User: A phenylalanine near the end of the target chain sits among several binder side chains. The target is a bacterial nuclear transport factor 2 family protein, possibly just one domain, and the design is a minibinder.

Target: MPSHEEAIALFARRRDAWLGEDVDAYLALWAEDMTFQSPVHESPLRGRAAFGELVRRSFAFSRPVAFEFTHIAVHGATVLAEWKIAIERRDGGRRIEWWGMSVAEIHDGLIHTWREYWNPAVFTL

Starting binder: SEEEEDREFAEAAADKIMLIVVMYPDEEEMDRARDKVIEAFVDSSGDDDELFEERLELLEEEMGGDDEIDREVLERIVEARGRR

Predicted structure:
């Protein structure tokens, strides 16, 4: 079960790996059988291999600009986080940013589940 | 101005298309989400062909059009407009 300090350190490594586009370092923070869910997923994405394919695609089409975990609360193995994130097109372009809340389960220093909640209106024209 | 509004609209469409590509893991779900943006883009100009063409030109500029994904979206917008 993570301490508050351990959760902060884990998410700092996550931020740094993502901003540095270090796919191996980023994926190493997740359990092999992890799940990832957001408001736009009909069902959770399952497994680090499938998650890695999405992460690589994200870096192929966008540049990470900002990633900040603004609040972190720990209760047992459950971690609640508020965050802000920003990307832009790699060929130059506008900064796209949003923010949300997540519920994570963390065991043995790894993220096993990540469910995030944010306003899906960012996908409506 | 009208030009500013058209540019902002095209920019928003380009941004939403990119977000869909980077966030949707399932190809069928990604395609459905993109189709909704395409339909909204086409519907926004109603029967005004001049407005549609101006916005399409701006969208093409914003997306760059250098890869297959961008070309496919632009082709589908033209196809959807023709079905009106």
């Amino acid at each position: 079960m993570p301490s508050h300090e351990e959760a902060i350190a884990l998410f700092a490594r996550r931020r740094d790996a993502w901003l540095g586009e270090d796919v191996d370092a980023y994926l190493a923070l997740w359990a092999e059988d992890m799940t990832f869910q957001s408001p736009v997923h009909e069902s959770p994405l399952r497994g680090r291999a499938a998650f890695g394919e999405l992460v690589r695609r994200s870096f192929a089409f966008s540049r990470p600009v900002a990633f900040e975990f603004t609040h972190i609360a720990v209760h047992g193995a459950t971690v609640l986080a508020e965050w802000k994130i920003a990307i832009e097109r790699r060929d130059g372009g506008r900064r796209i940013e949003w923010w949300g809340m997540s519920v994570a389960e963390i065991h043995d220093g790894l993220i096993h589940t990540w469910r995030e909640y944010w306003n899906p209106a960012v996908f409506t024209l | 101005s009208e030009e500013e509004e058209d540019r902002e609209f095209a920019e928003a469409a380009a941004d939403k298309i990119m977000l869909i590509v980077v966030m949707y893991p399932d190809e069928e779900e990604m395609d459905r989400a993109r189709d909704k943006v395409i339909e909204a883009f086409v519907d926004s100009s109603g029967d005004d062909d001049e407005l549609f063409e101006e916005r399409l030109e701006l969208l093409e500029e914003e997306m760059g059009g250098d890869d297959e994904i961008d070309r496919e979206v632009l082709e589908r917008i033209v196809e959807a407009r023709g079905r009106r």

How do they meet?

Reply: The binder's first helix lies across that residue, target Phe123, and nearby Ile96 and Trp98, with Arg57, Phe61, Arg89 and Arg94 also in the site. All structures and binding outcomes here are computed, not measured.

User: What does the first step, M23S, do?

Reply: Computed binding goes down sharply. Binder Met23, in the first helix, rests against target Trp98, Trp118 and Phe123, and its backbone hydrogen-bonds to His41. Serine is probably too short to reach those rings, and the variant has no reliable pose.

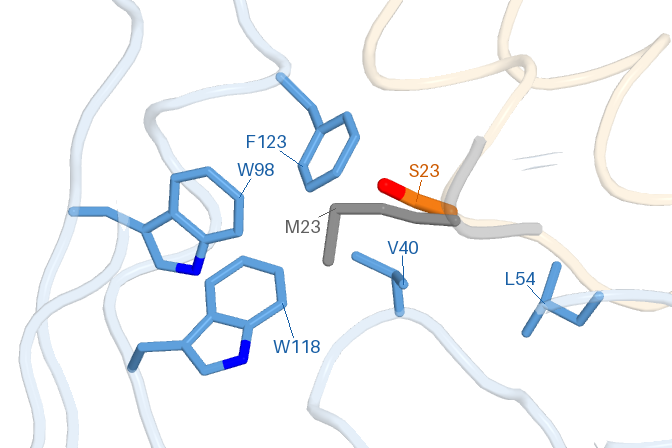
M23S overlaid on the earlier pose near target Trp98, Trp118 and Phe123, with the old side chain gray, the new orange and the target blue. Dashes in these pictures mark polar contacts in a single prediction; the discussion ignores those that don't recur across predictions.

User: And K16R with I69K?

Reply: The pair sends computed binding far down, leaving the placement uncertain. Binder Lys16 lies along target residues 122 to 125 and hydrogen-bonds to the Val122 backbone, while Ile69, in the fourth helix, touches target Phe61. Either a bulkier charged tip or a new charge beside that ring could be responsible.

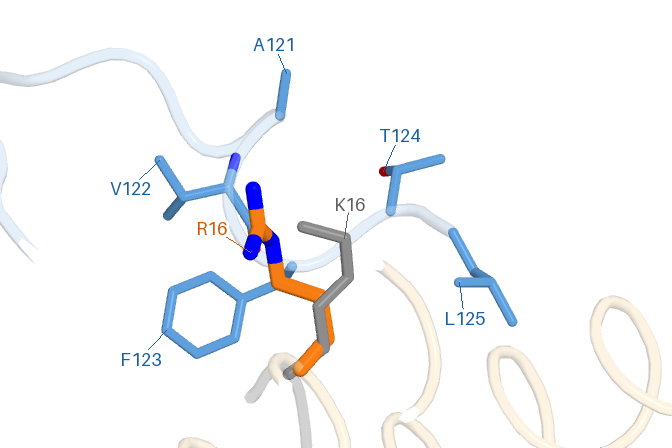
K16R overlaid on the earlier pose beside target Val122, Phe123, Thr124 and Leu125.

User: What about A12S, A13P and M63L?

Reply: Computed binding goes down, with no dependable pose. Binder Ala13 sits against target Leu125, which Ala12 only grazes, and Met63 brushes Arg89 and Asp91. Proline may disrupt the first helix, but its effect is not isolated.

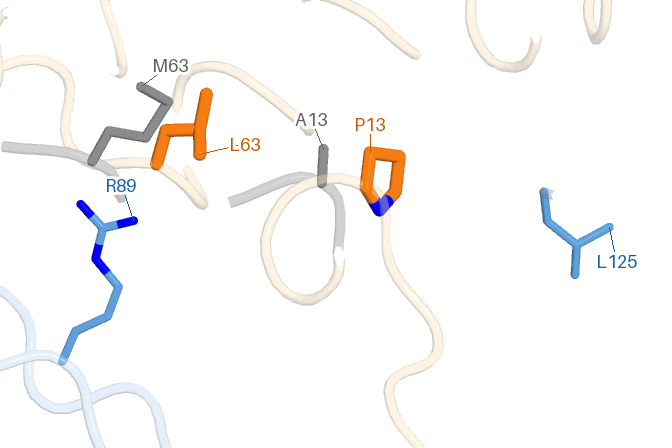
M63L and A13P with target Arg89 and Leu125.

User: Next come E11V, L19Y and I20L.

Reply: Down goes computed binding, by a wide margin. Binder Glu11 contacts target Arg94, Leu19 nestles against Ile96, Trp98 and Phe123, and Ile20 also meets Phe123. Tyrosine might crowd this cluster, though no trustworthy pose shows it.

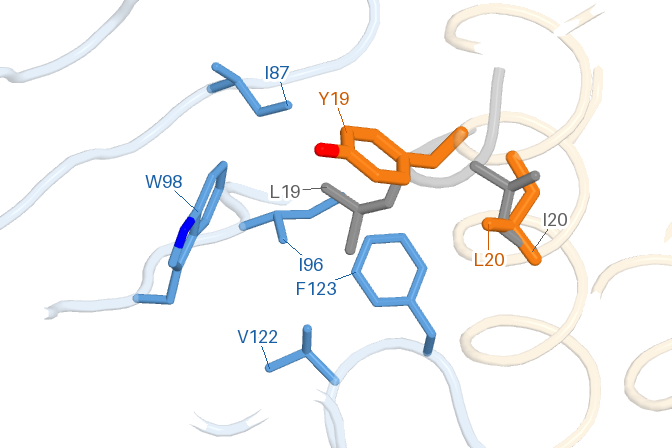
L19Y and I20L overlaid on the earlier pose near target Ile96, Trp98 and Phe123.

User: How do E11H and A12F fare?

Reply: Computed binding goes down steeply, and the pose is unresolved. The binder gives up an acid beside target Arg94 and gains a large ring near Leu125, either of which could be unwelcome.

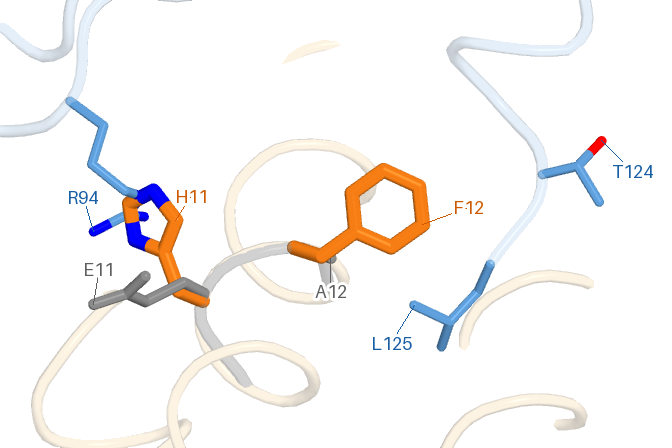
A12F and E11H overlaid on the earlier pose near target Arg94, Thr124 and Leu125.

User: Suppose the changes are A13L, D15A and P25F.

Reply: Computed binding goes a long way down. Alanine cannot keep binder Asp15's salt bridge to target Arg94. Meanwhile, larger side chains replace Ala13, against target Leu125, and the loop residue Pro25, against His41 and Leu45. Without a credible pose, lost charge and crowding cannot be told apart.

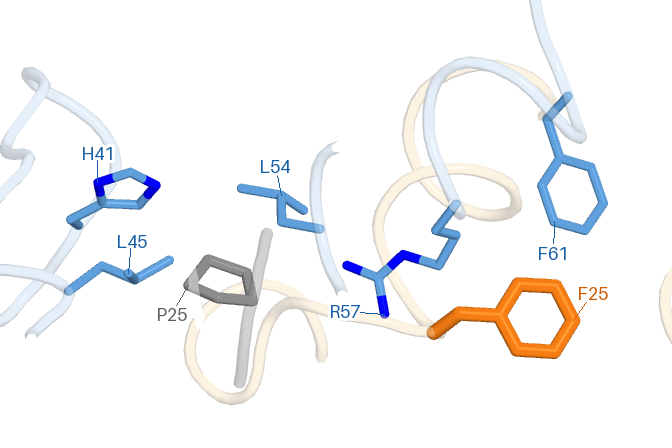
P25F overlaid on the earlier pose near target His41 and Leu45.

User: What happens with A13E and L19T?

Reply: This step takes computed binding down heavily and yields no settled pose. Glutamate puts a charge where the binder meets greasy target Leu125, and threonine shortens the side chain facing Ile96, Trp98 and Phe123. Either might matter.

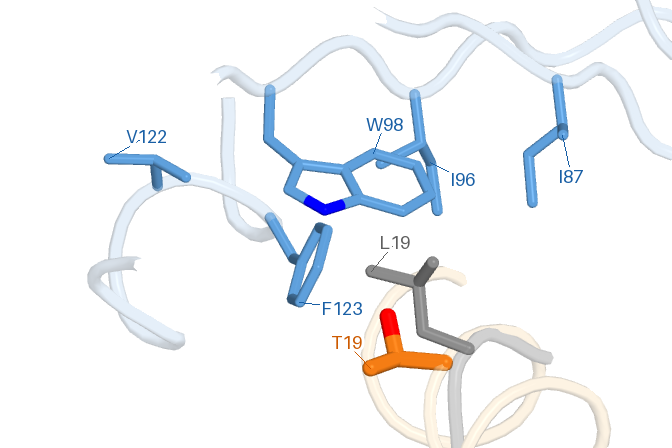
L19T with target Ile96, Trp98 and Phe123.

User: And V21I with P25A?

Reply: Computed binding goes up, making this the running best. Binder Ile21 keeps valine's contact with target Phe61 and its backbone hydrogen bond to Arg57, and now also leans against Arg57. Ala25 retains target Leu45 but lets go of His41. The extra carbon at 21 may improve the fit, though the loop change could contribute too.

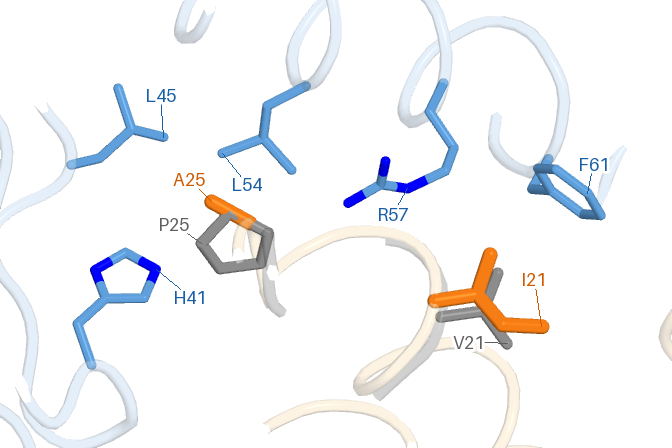
P25A and V21I with target His41, Leu45, Arg57 and Phe61.

User: From there, what do I20T, Y24W and E62K do?

Reply: They drive computed binding far down, with no convincing pose. Binder Ile20 and the loop residue Tyr24 both touch target Phe123, so one neighbor of that ring turns polar and another grows. In the third helix, Glu62, whose backbone bonds to target Arg89, becomes positive near that arginine, which may add repulsion.

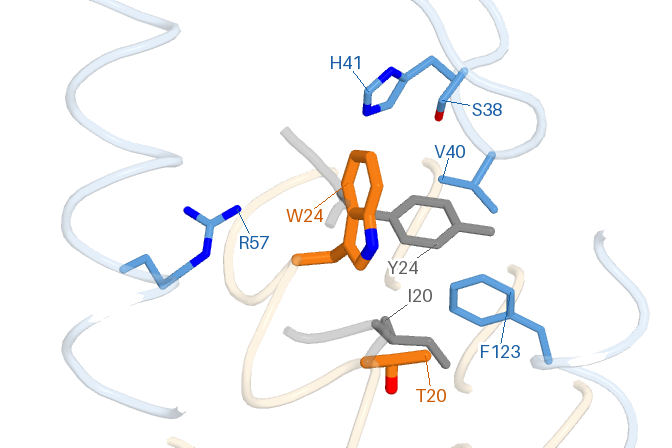
Y24W and I20T overlaid on the earlier pose near target Val40, Arg57 and Phe123.

User: What about E28R alone?

Reply: Computed binding goes down markedly, and the pose becomes unreliable. Binder Glu28, in the second helix, has no lasting contact with the target, so the contacts do not explain this.

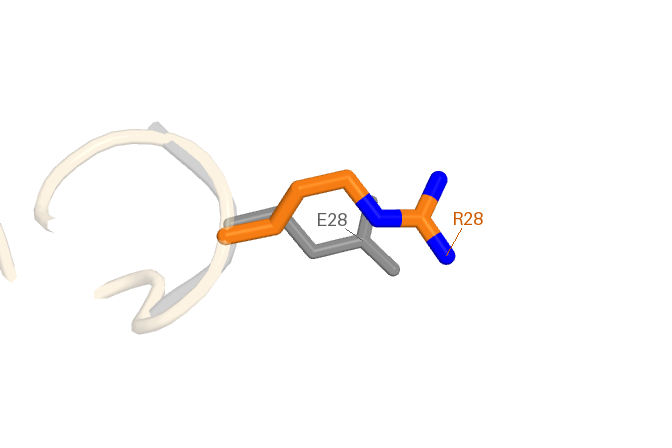
E28R overlaid on the earlier pose, with no target residue close enough to draw.

User: Take V22H, E29K and D66L together.

Reply: Computed binding again goes far down, without a clear placement. Binder Val22 fits against target Ser58, Glu29 hydrogen-bonds to the Glu42 backbone, and Asp66 skims Phe61. Lysine would remove the like-charge pairing with target Glu42, but any benefit is hidden, perhaps by histidine's bulk at 22.

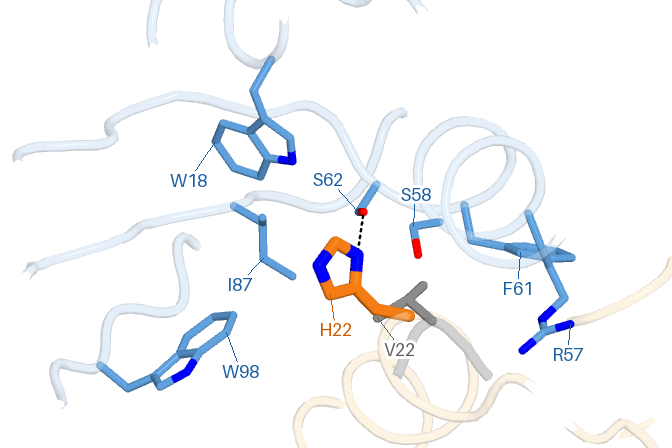
V22H with target Ser58, Phe61 and Ile87.

User: And A40Y?

Reply: That one change sends computed binding down severely. Binder Ala40, in the second helix, touches target Leu125. Tyrosine probably needs more room than is available, although the variant has no firm pose to confirm it.

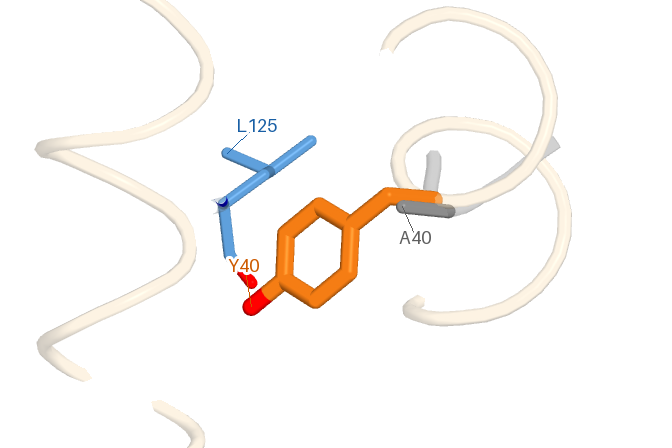
A40Y overlaid on the earlier pose beside target Leu125.

User: What does M23N give?

Reply: Computed binding goes down. Binder Asn23 keeps the backbone hydrogen bond to target His41 and the contact with Phe123, but loses Trp98 and Trp118. Together with the serine result, this suggests that a long, nonpolar side chain suits the position.

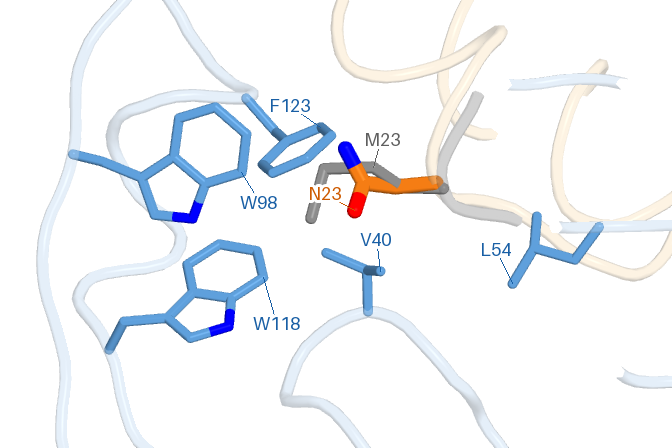
M23N with target Trp98, Trp118 and Phe123.

User: How about Y24A, M63I and G65T?

Reply: Up goes computed binding, and all three join the running best. Binder Ala24 gives up target Val40 and Phe123 but preserves the backbone bond to Arg57. Ile63 gains packing and a backbone hydrogen bond with target Arg89, where methionine had no stable contact. Position 65 stays clear of the target.

Elsewhere, binder Asp15, Leu19 and Val22 gain target Phe123, Trp118 and Ile87 respectively, while hydrogen bonds from Glu11 to target Arg94 and from Lys16 to target Val122 disappear. The helix seems to resettle, and no single change can take the credit.

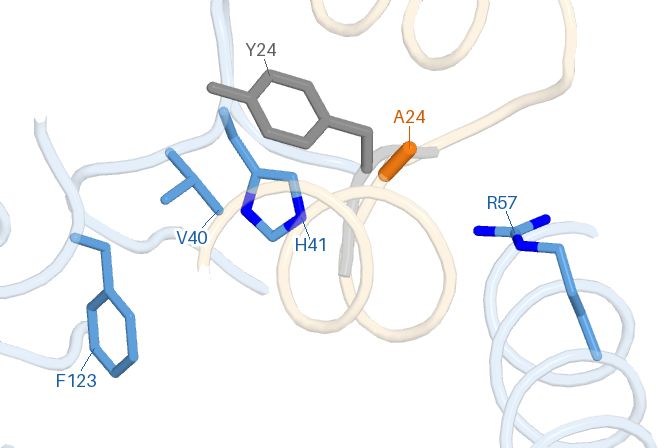
Y24A with target Val40, Arg57 and Phe123.

User: Then A12I and E62Y?

Reply: These bring computed binding down. Binder Ile12 only brushes target Arg94 and Leu125, while Tyr62 forfeits glutamate's salt bridge to Arg94 and merely grazes Arg89. Binder contacts with target Trp118, Ile87 and Glu88 also go, though Ile69 picks up Phe61. The missing charge pair is a plausible cause.

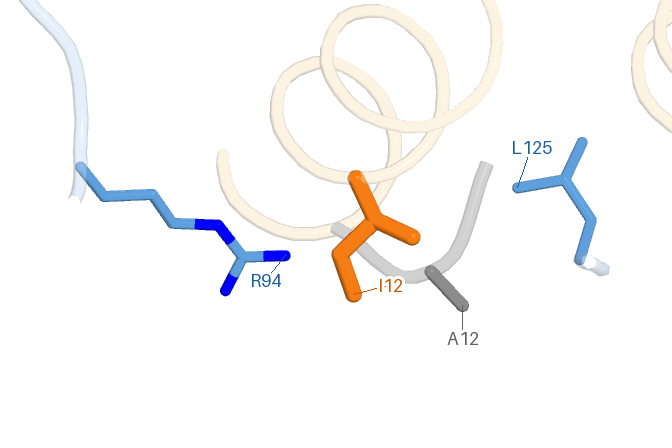
A12I with target Arg94 and Leu125.

User: What follows from M18L, M23H and I63V?

Reply: Computed binding goes down a great deal, and no pose is secure. Binder Met18 spans target Phe61, Ile87, Glu88, Arg89 and Ile96, Met23 now rests on Val40, and Ile63 on Arg89. Shorter side chains at 18 and 63 may leave gaps, and histidine makes 23 more polar.

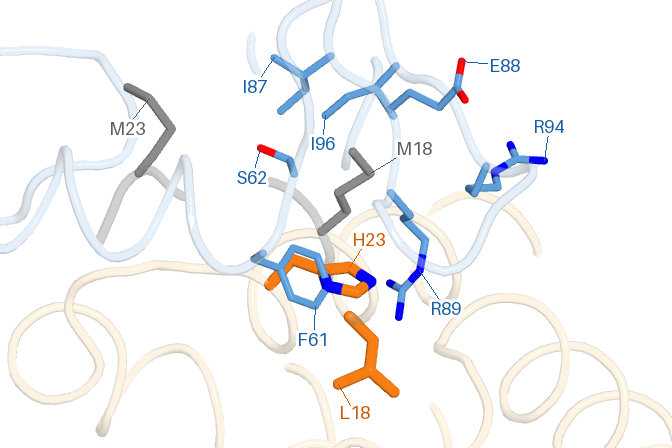
M18L and M23H overlaid on the earlier pose near target Phe61, Ile87, Arg89 and Ile96.

User: And A14L with D15G?

Reply: Computed binding goes down sharply. Binder Leu14 makes fuller contact with target Arg94 than alanine does, but Gly15 loses the salt bridge to it and hardly reaches Ile96 or Phe123. A new bridge from binder Asp67 to target Arg89 does not appear to compensate. Glycine may also loosen the helix.

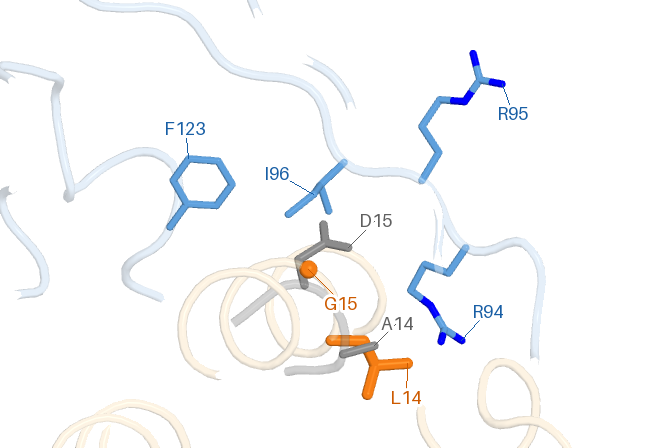
D15G and A14L with target Arg94, Ile96 and Phe123.

User: What about L19Q?

Reply: Computed binding goes up, and the change enters the running best. Binder Leu19 touches target Ile96, Trp98, Trp118 and Phe123, whereas Gln19 keeps Phe123 and adds Val40. Binder Ile69 regains target Phe61, and Asp15 leaves Phe123. The contacts do not readily explain the gain. A flexible, unbranched side chain may fit better, but the tyrosine and threonine variants carry other changes and cannot settle that.

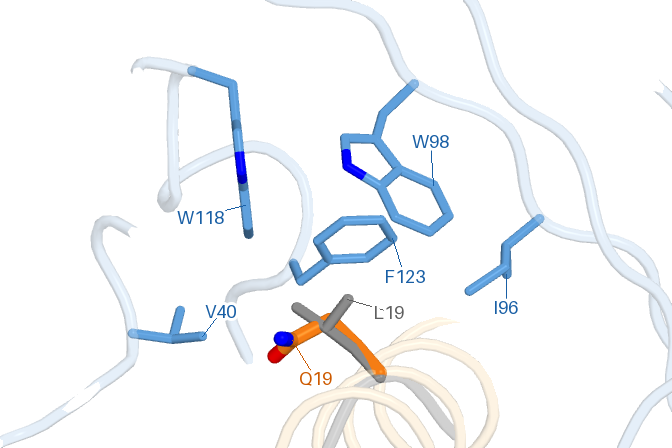
L19Q with target Val40, Ile96, Trp98, Trp118 and Phe123.

User: And A12F, V22N and A24R?

Reply: Computed binding goes far down, with the pose in doubt. Binder Ala12 just reaches target Thr124 and Leu125, Val22 sits against Ser58 and Ile87, and the Ala24 backbone bonds to Arg57. Added bulk, a polar group against Ile87, or a positive charge near Arg57 could each hurt.

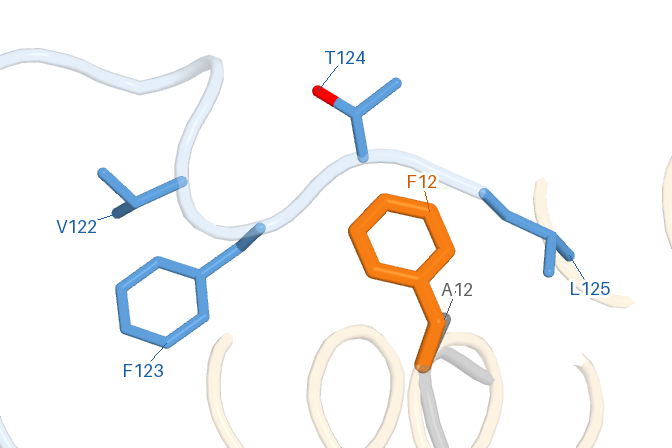
A12F overlaid on the earlier pose near target Phe123, Thr124 and Leu125.

User: Which design comes out best overall?

Reply: The one carrying L19Q, V21I, Y24A, P25A, M63I and G65T. Its computed binding is far above the start's, and its interface is confidently predicted.

Final binder: SEEEEDREFAEAAADKIMQIIVMAADEEEMDRARDKVIEAFVDSSGDDDELFEERLELLEEEIGTDDEIDREVLERIVEARGRR

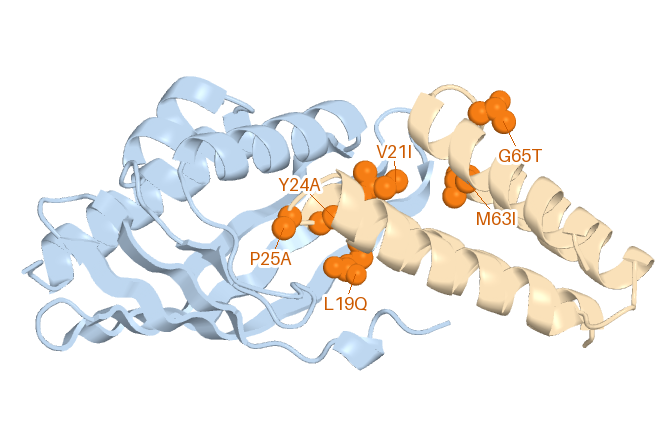
The whole final complex, target pale blue and binder pale orange, with side chains that differ from the start as orange spheres.

User: So what does this target want?

Reply: The predictions favor a first helix with nonpolar Met18, Ile21 and Val22 covering target Phe61, Ile87 and Ile96, and with Lys16 and Gln19 meeting Phe123. Binder position 23 favors methionine over short polar residues. Backbone hydrogen bonds tie binder positions 21 and 24 to target Arg57, and 23 to His41.

The target's arginines pair with acids: binder Glu11, Asp15 and Glu62 with Arg94, and Asp70 with Arg89, which Ile63 also rests against. Alanines suit the loop at 24 and 25, although those changes come only in combination with others.

The predictions argue against tyrosine at binder position 40 and, for unexplained reasons, arginine at 28. More tentatively, since the evidence comes from grouped changes, they favor keeping positions 12 and 13 small beside target Leu125, avoiding proline or glycine within the first helix, and preserving the acids that face Arg94.